Designing a minibinder for a YybH family protein

The target is a YybH family protein from Ancylobacter: MASVFRAGESCAINKHRRGSHMSLLSVTNDVETRWNAAASPWDAAALADIYNDDALFFGLLPEFFVGRRAIEAYFSHYVGLYSGVSLSLVDQEIREISPTIVAAQGFGEIRNTHCDGLVVSSRVRTSLVMTRSAKGWGISLHHFSHIPASFPKRALPAEA

The starting binder: MAARGAGSIPPSQDERLARLLFRYFRMKVAQIRRREGSASPEQIQAVVDQAVSIARDVYRSEPIAREFLEIVRRSRR

Predicted starting complex, target first:
Amino acid sequence: MASVFRAGESCAINKHRRGSHMSLLSVTNDVETRWNAAASPWDAAALADIYNDDALFFGLLPEFFVGRRAIEAYFSHYVGLYSGVSLSLVDQEIREISPTIVAAQGFGEIRNTHCDGLVVSSRVRTSLVMTRSAKGWGISLHHFSHIPASFPKRALPAEA
Amino acid sequence: MAARGAGSIPPSQDERLARLLFRYFRMKVAQIRRREGSASPEQIQAVVDQAVSIARDVYRSEPIAREFLEIVRRSRR
């Protein structure tokens, strides 16, 4: 009469996470695609539009930025330096925090095309929180940071 | 008599990036002047500091920052 489904309980959890993971991949892929479309050619206002009104942001500059207007100002720093930038999110761990909140952490491969045509490639650590609204998924937290290198004495925080 | 012909060595990536930062600095100062009619020493220094921060914090390169600052120093003439 009653079928004992201990594996079903574990499978149900895995199937739910797999379904949410496939849905979560589409969330991160959508954001990545929109970011790249706004970044090449470099468009600070279009980049800022991907972020929610109250988003939290660390780029590679030392300052902390809060809100879409401050984030636009951050991206505006690079007007005249970059003609375009591409960002590839790689090796991402993706979590459904709730049906409307997705977190992703991993690495970003960045290619900066400068206005003279010089391309510089780099790899950074990324953390993102994306939230869904009536207008779709936007970024509520985005953190870029350098990958720690070996510790040459001169590269450590100032000892003075 | 361009100095660039004397070296016969192509500029390093650091030197090229420092020159890009100098062009960027000039453009940002020009934008201030167009918007406000002039650029104060404080405003110019803020643009210098911004470019240096890009060199040090984005590119993680003291050589780029040093070369940029040298180009700025020479341009004051």

Every structure and binding outcome here is a computed prediction, with nothing measured.

Q: What is your verdict on the binder mutation L20V: a help, a hindrance or neither?

A: Neither, by prediction, so the starting binder remains the template, the best design so far. In helix 1, valine keeps leucine's contacts with target H114 and D116 but misses L118, while binder L21 loses target L81. A smaller branched side chain seems adequate here.

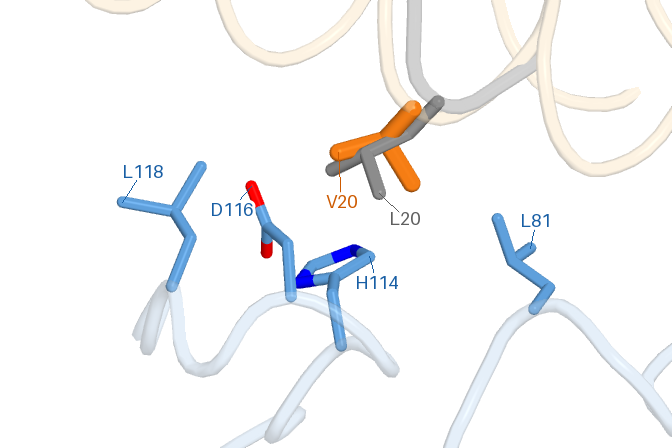
L20V near target L81, H114, D116 and L118, with the old side chain gray, the new one orange and target residues blue. Throughout, dashed lines are the polar contacts of just the one model drawn; the text follows the consensus of the predictions, so the two can differ.

Q: Does binding get better or worse with L20W?

A: Far worse, the prediction says. Tryptophan adds a contact with target C115 and a hydrogen bond to D116, and binder M27 and K28 gain target V79 and H77. The losses match valine's, so the bulky ring may be the trouble, shifting how the helix sits.

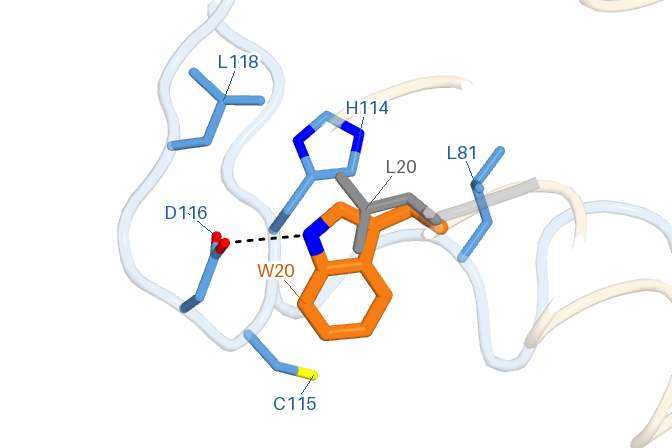
L20W near target H114, C115, D116 and L118.

Q: Would R16Y compromise the binder's hold?

A: Yes, the predicted hold weakens. In helix 1, arginine forms a salt bridge with target D116 and rests against L118. Tyrosine reaches both, but a neutral hydrogen bond is probably a poor substitute for paired charges.

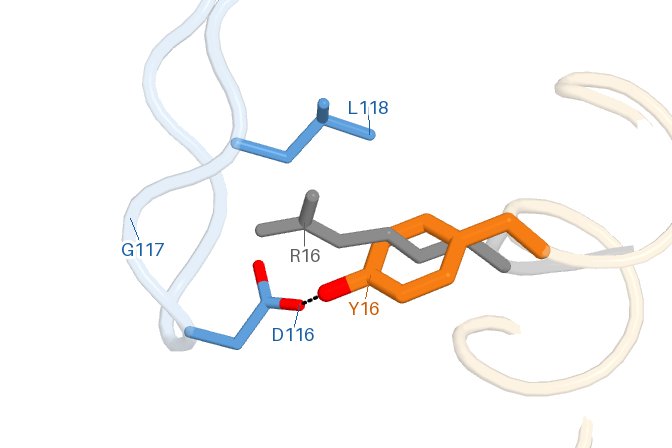
R16Y beside target D116 and L118.

Q: Are L21K and R60H together a help, a hindrance or neither?

A: A large predicted hindrance. Binder L21 lies against target L81, and R60, in a loop, against H146. The variant cannot be placed reliably on the target. Putting a charge against leucine is a plausible cause, but this round cannot separate the mutations.

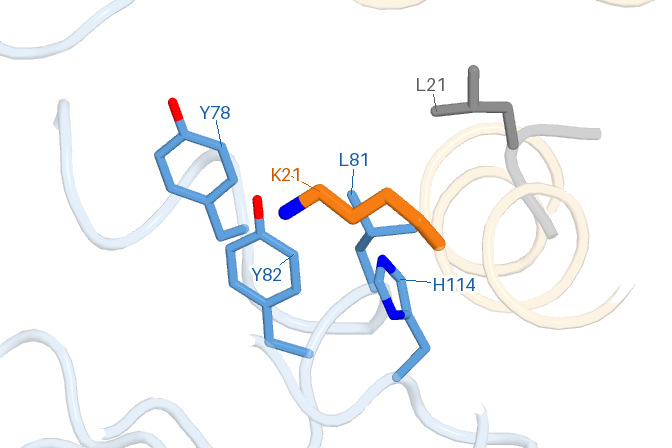
L21K, overlaid on the template's pose, near target Y78, L81 and Y82.

Q: Which way does binding go with Y24L?

A: Better, by prediction, and this becomes the template. Leucine gives up tyrosine's hydrogen bond to the backbone of target H77 but keeps helix 1 against G80 and L81. A compact nonpolar side chain may fit this loop more comfortably, and the hydrogen bond appears dispensable.

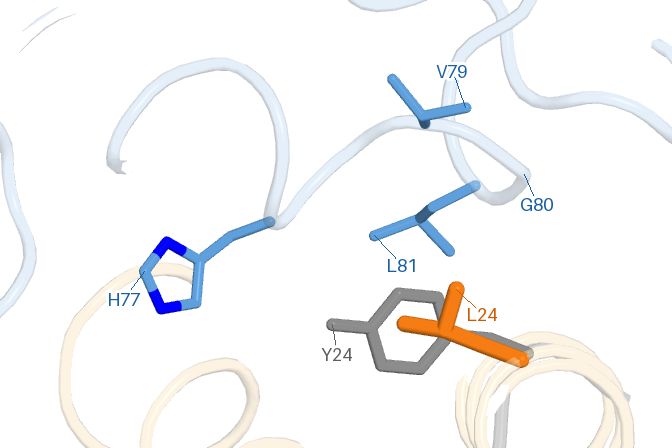
Y24L beside target H77, G80 and L81.

Q: Would Q13L loosen the binder's grip?

A: Unlikely; the computed grip stays about the same, and the template stands. Glutamine and leucine both touch target L118 from helix 1, so extra hydrophobicity seems to buy nothing here.

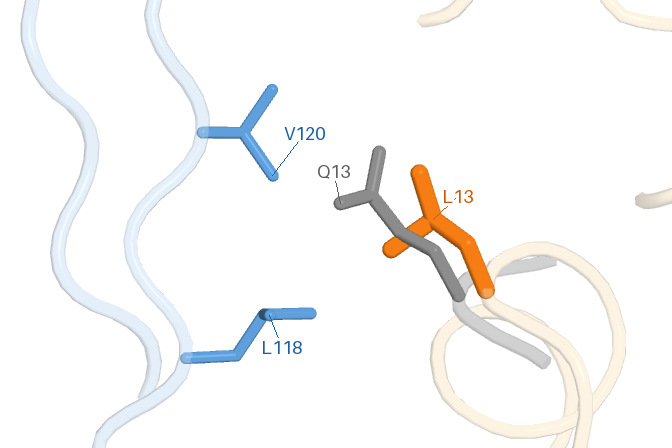
Q13L near target L118 and V120.

Q: What is your verdict on R23Y with V58Y?

A: A severe hindrance in the model. Binder R23 only grazes target G80 and C115, whereas V58, in helix 2, nestles against L60, L61 and Y78. No dependable binding arrangement emerges. Tyrosine could overfill valine's space, though either mutation may be responsible.

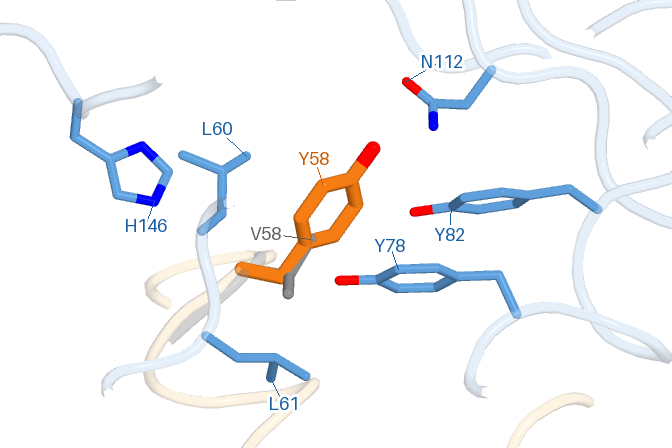
V58Y, overlaid on the template's pose, among target L60, L61 and Y78.

Q: Is binding better or worse with R35E and D57S?

A: Neither, most likely: the prediction hardly moves, and the template stays. Binder position 35, in helix 1, has no lasting target contact with either charge. In helix 2, S57 retains aspartate's contact with target P62 and its backbone hydrogen bond to H146, a bond that needs no particular side chain.

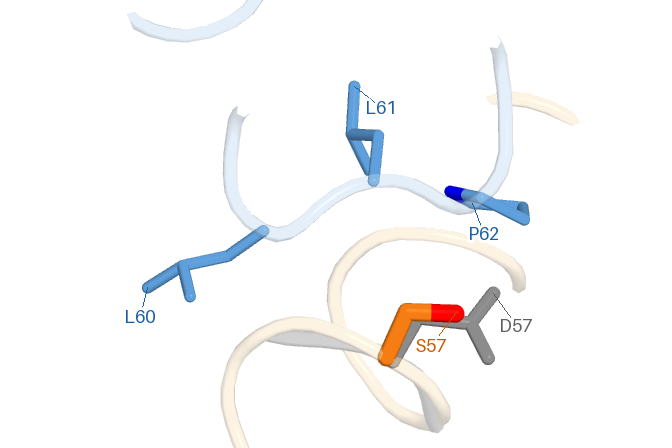
D57S near target L60, L61 and P62.

Q: Would I54E compromise the hold?

A: Yes, badly, according to the prediction. Isoleucine in helix 2 sits against target Y78 and L81, and with glutamate the model finds no convincing complex. Burying a carboxylate there would strip away its water without offering an opposite charge.

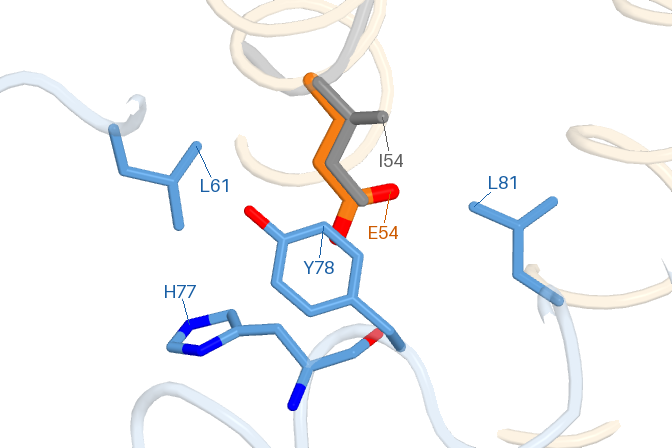
I54E, overlaid on the template's pose, near target Y78 and L81.

Q: Do L17M and R23W help, hinder or do neither?

A: They are predicted to hinder greatly. Binder L17 leans on target H114 and L118, while R23 brushes G80 and C115. The variant's placement is uncertain. Flexible methionine might fit less snugly, or tryptophan might crowd the target, but neither is tested alone.

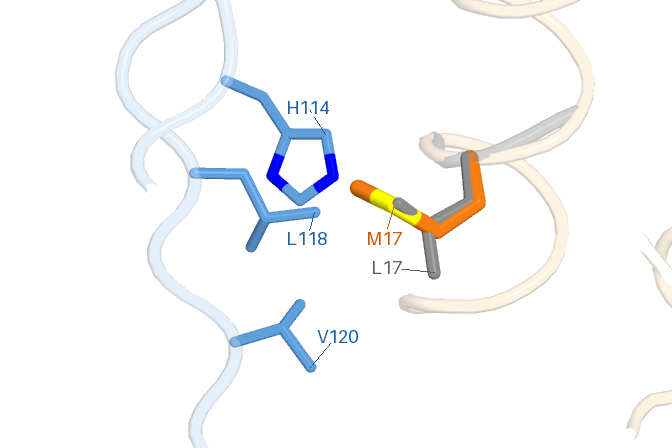
L17M, overlaid on the template's pose, near target H114, L118 and V120.

Q: Can you tell me whether the I54V variant binds more tightly or less?

A: Less tightly, in the calculation. Valine, one carbon smaller, still meets target Y78 but no longer reaches L81. Together with the larger setback from glutamate, this suggests the site needs both hydrophobicity and reach.

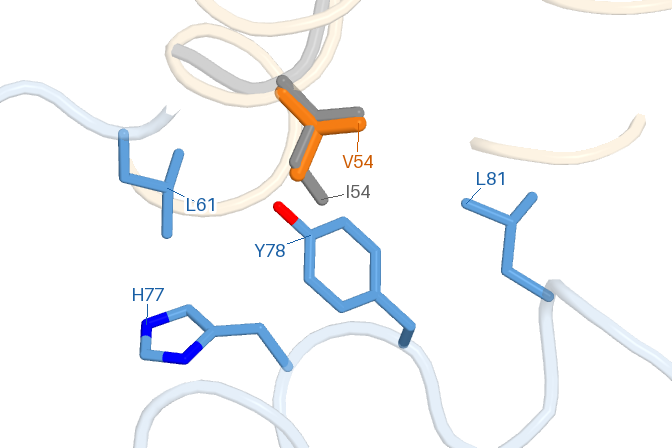
I54V beside target Y78 and L81.

Q: Would R60E weaken the binder's hold?

A: Probably not; the predicted hold is much the same, so the template is unchanged. Glutamate keeps arginine's contact with target H146 and adds a hydrogen bond to it. This loop position seems to accept either charge, which shifts suspicion in the L21K and R60H round toward L21K without settling it.

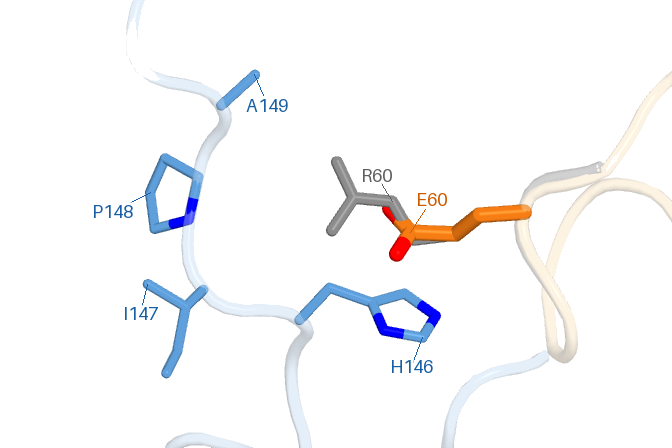
R60E near target H146 and I147.

Q: Are M27L and D57N a help, a hindrance or neither?

A: A predicted help, and both join Y24L in the template. In helix 1, L27 only skims target G80, where methionine sat closer. N57 keeps the contact with target P62 and the backbone bond to H146, and adds L61. Neutral asparagine may suit these nonpolar neighbours, but serine, also neutral, brought no gain in its round, and the credit cannot be divided.

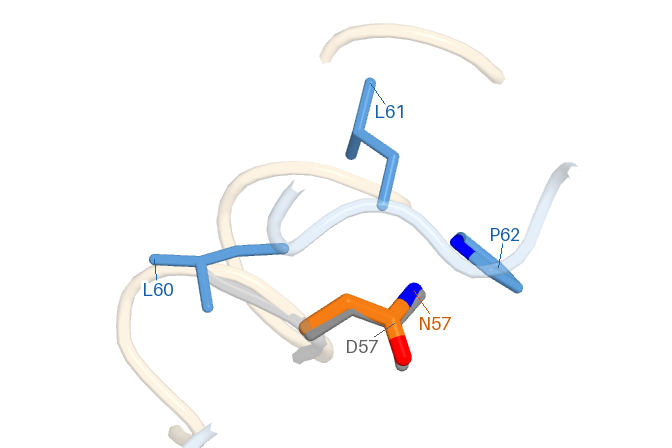
D57N beside target L60, L61 and P62.

Q: Which way does binding move with S53N and V58A?

A: The prediction worsens. In helix 2, N53 settles against target P62, which serine scarcely reached, and binder L17 gains target V120. Alanine, however, makes only faint contact with valine's partners, target L60, L61 and Y78. That lost packing plausibly outweighs the gains, though S53N may contribute.

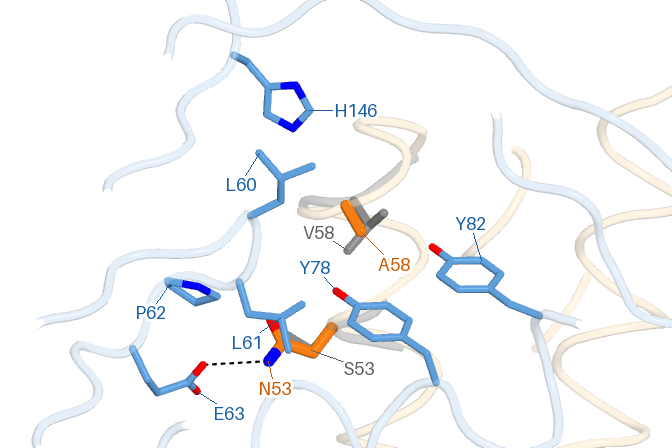
V58A and S53N near target L60, L61, P62 and Y78.

Q: Would Y59S compromise the binder's grip?

A: Yes, the expected grip is far weaker. Tyrosine in helix 2 both presses against target H114 and hydrogen bonds to it. With serine, no trustworthy complex is found. Serine keeps a hydroxyl, but presumably lacks the reach and the ring surface to do either job.

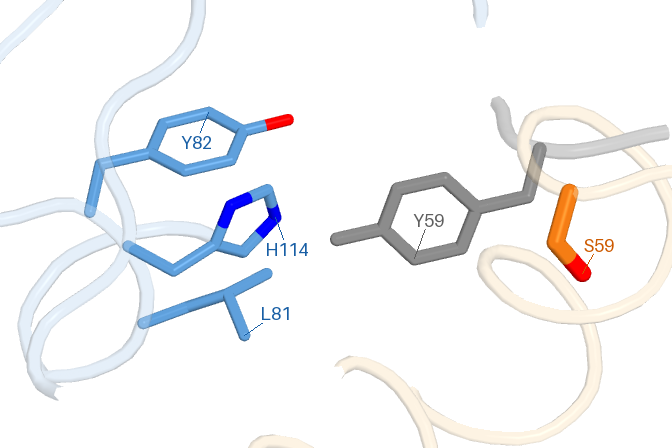
Y59S, overlaid on the template's pose, near target L81, Y82 and H114.

Q: What is your verdict on L20V with V58G?

A: A major predicted hindrance, with no reliable placement on the target. Binder L20 contacts target H114 and D116, and valine there was tolerated in an earlier template. Glycine is therefore the likelier cause: it leaves no side chain against target L60, L61 and Y78, and tends to destabilize helices.

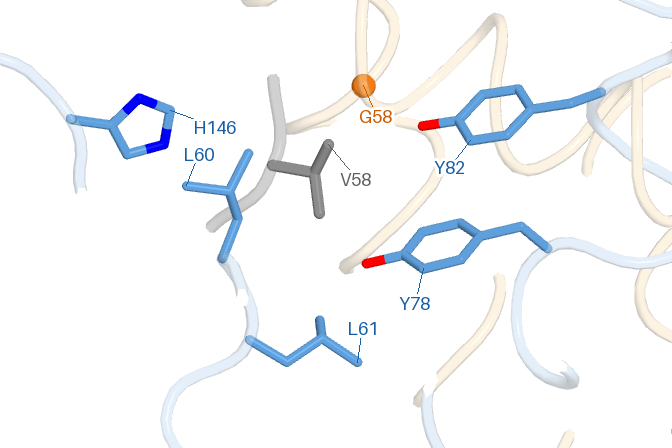
V58G, overlaid on the template's pose, near target L60, L61 and Y78.

Q: Is binding better or worse with V58W and Y59S?

A: Far worse, as modelled, and the binder's position is again unresolved. Tryptophan may be too large for the space by target L60, L61 and Y78. Yet Y59S alone, which removes the ring against target H114, is already very damaging, so we learn only that V58W does not rescue it.

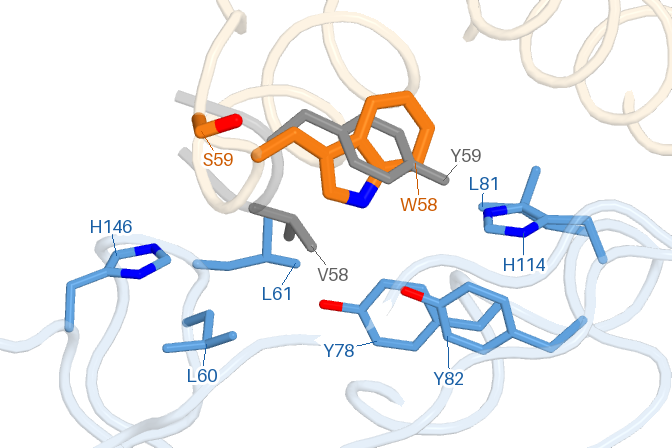
V58W and Y59S, overlaid on the template's pose, near target L60, L61, Y78 and H114.

The best design carries Y24L, M27L and D57N, and is predicted to bind far better than the starting binder, with a confidently modelled interface: MAARGAGSIPPSQDERLARLLFRLFRLKVAQIRRREGSASPEQIQAVVDQAVSIARNVYRSEPIAREFLEIVRRSRR

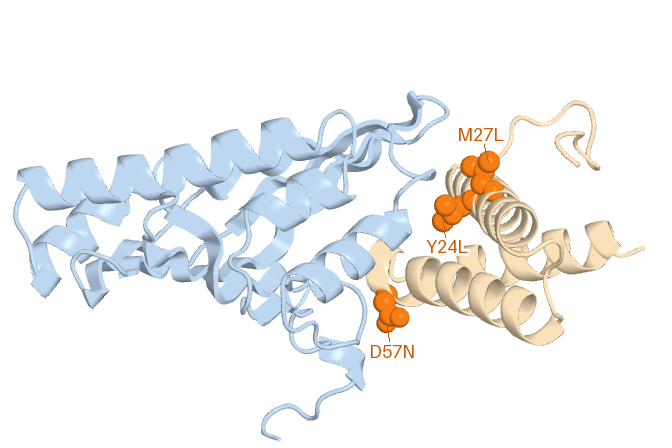
The final complex, with the target pale blue, the binder pale orange and the side chains changed from the start as orange spheres.

For this target, the predictions favor a well-fitted nonpolar core. In helix 2, that means isoleucine at 54 against target Y78 and L81, tyrosine at 59 against H114, and probably valine at 58 against L60, L61 and Y78, although 58 never changes alone. In helix 1, they favor leucine at 24 against target G80 and L81, and leucine or valine at 20 by H114. Leucines 17 and 21 are worth keeping, on evidence from paired mutations only.

Around that core, the predictions favor binder R16 paired with target D116, and L27 together with N57. The final model also has binder R23 and K28 hydrogen bonding to the backbone of target G80 and S76, while positions 13, 35 and 60 look more forgiving. The changes to avoid are a negative charge or a shorter side chain at 54, a large ring at 20, and the loss of the ring at 59. An extra hydrogen bond is no guarantee of better predicted binding.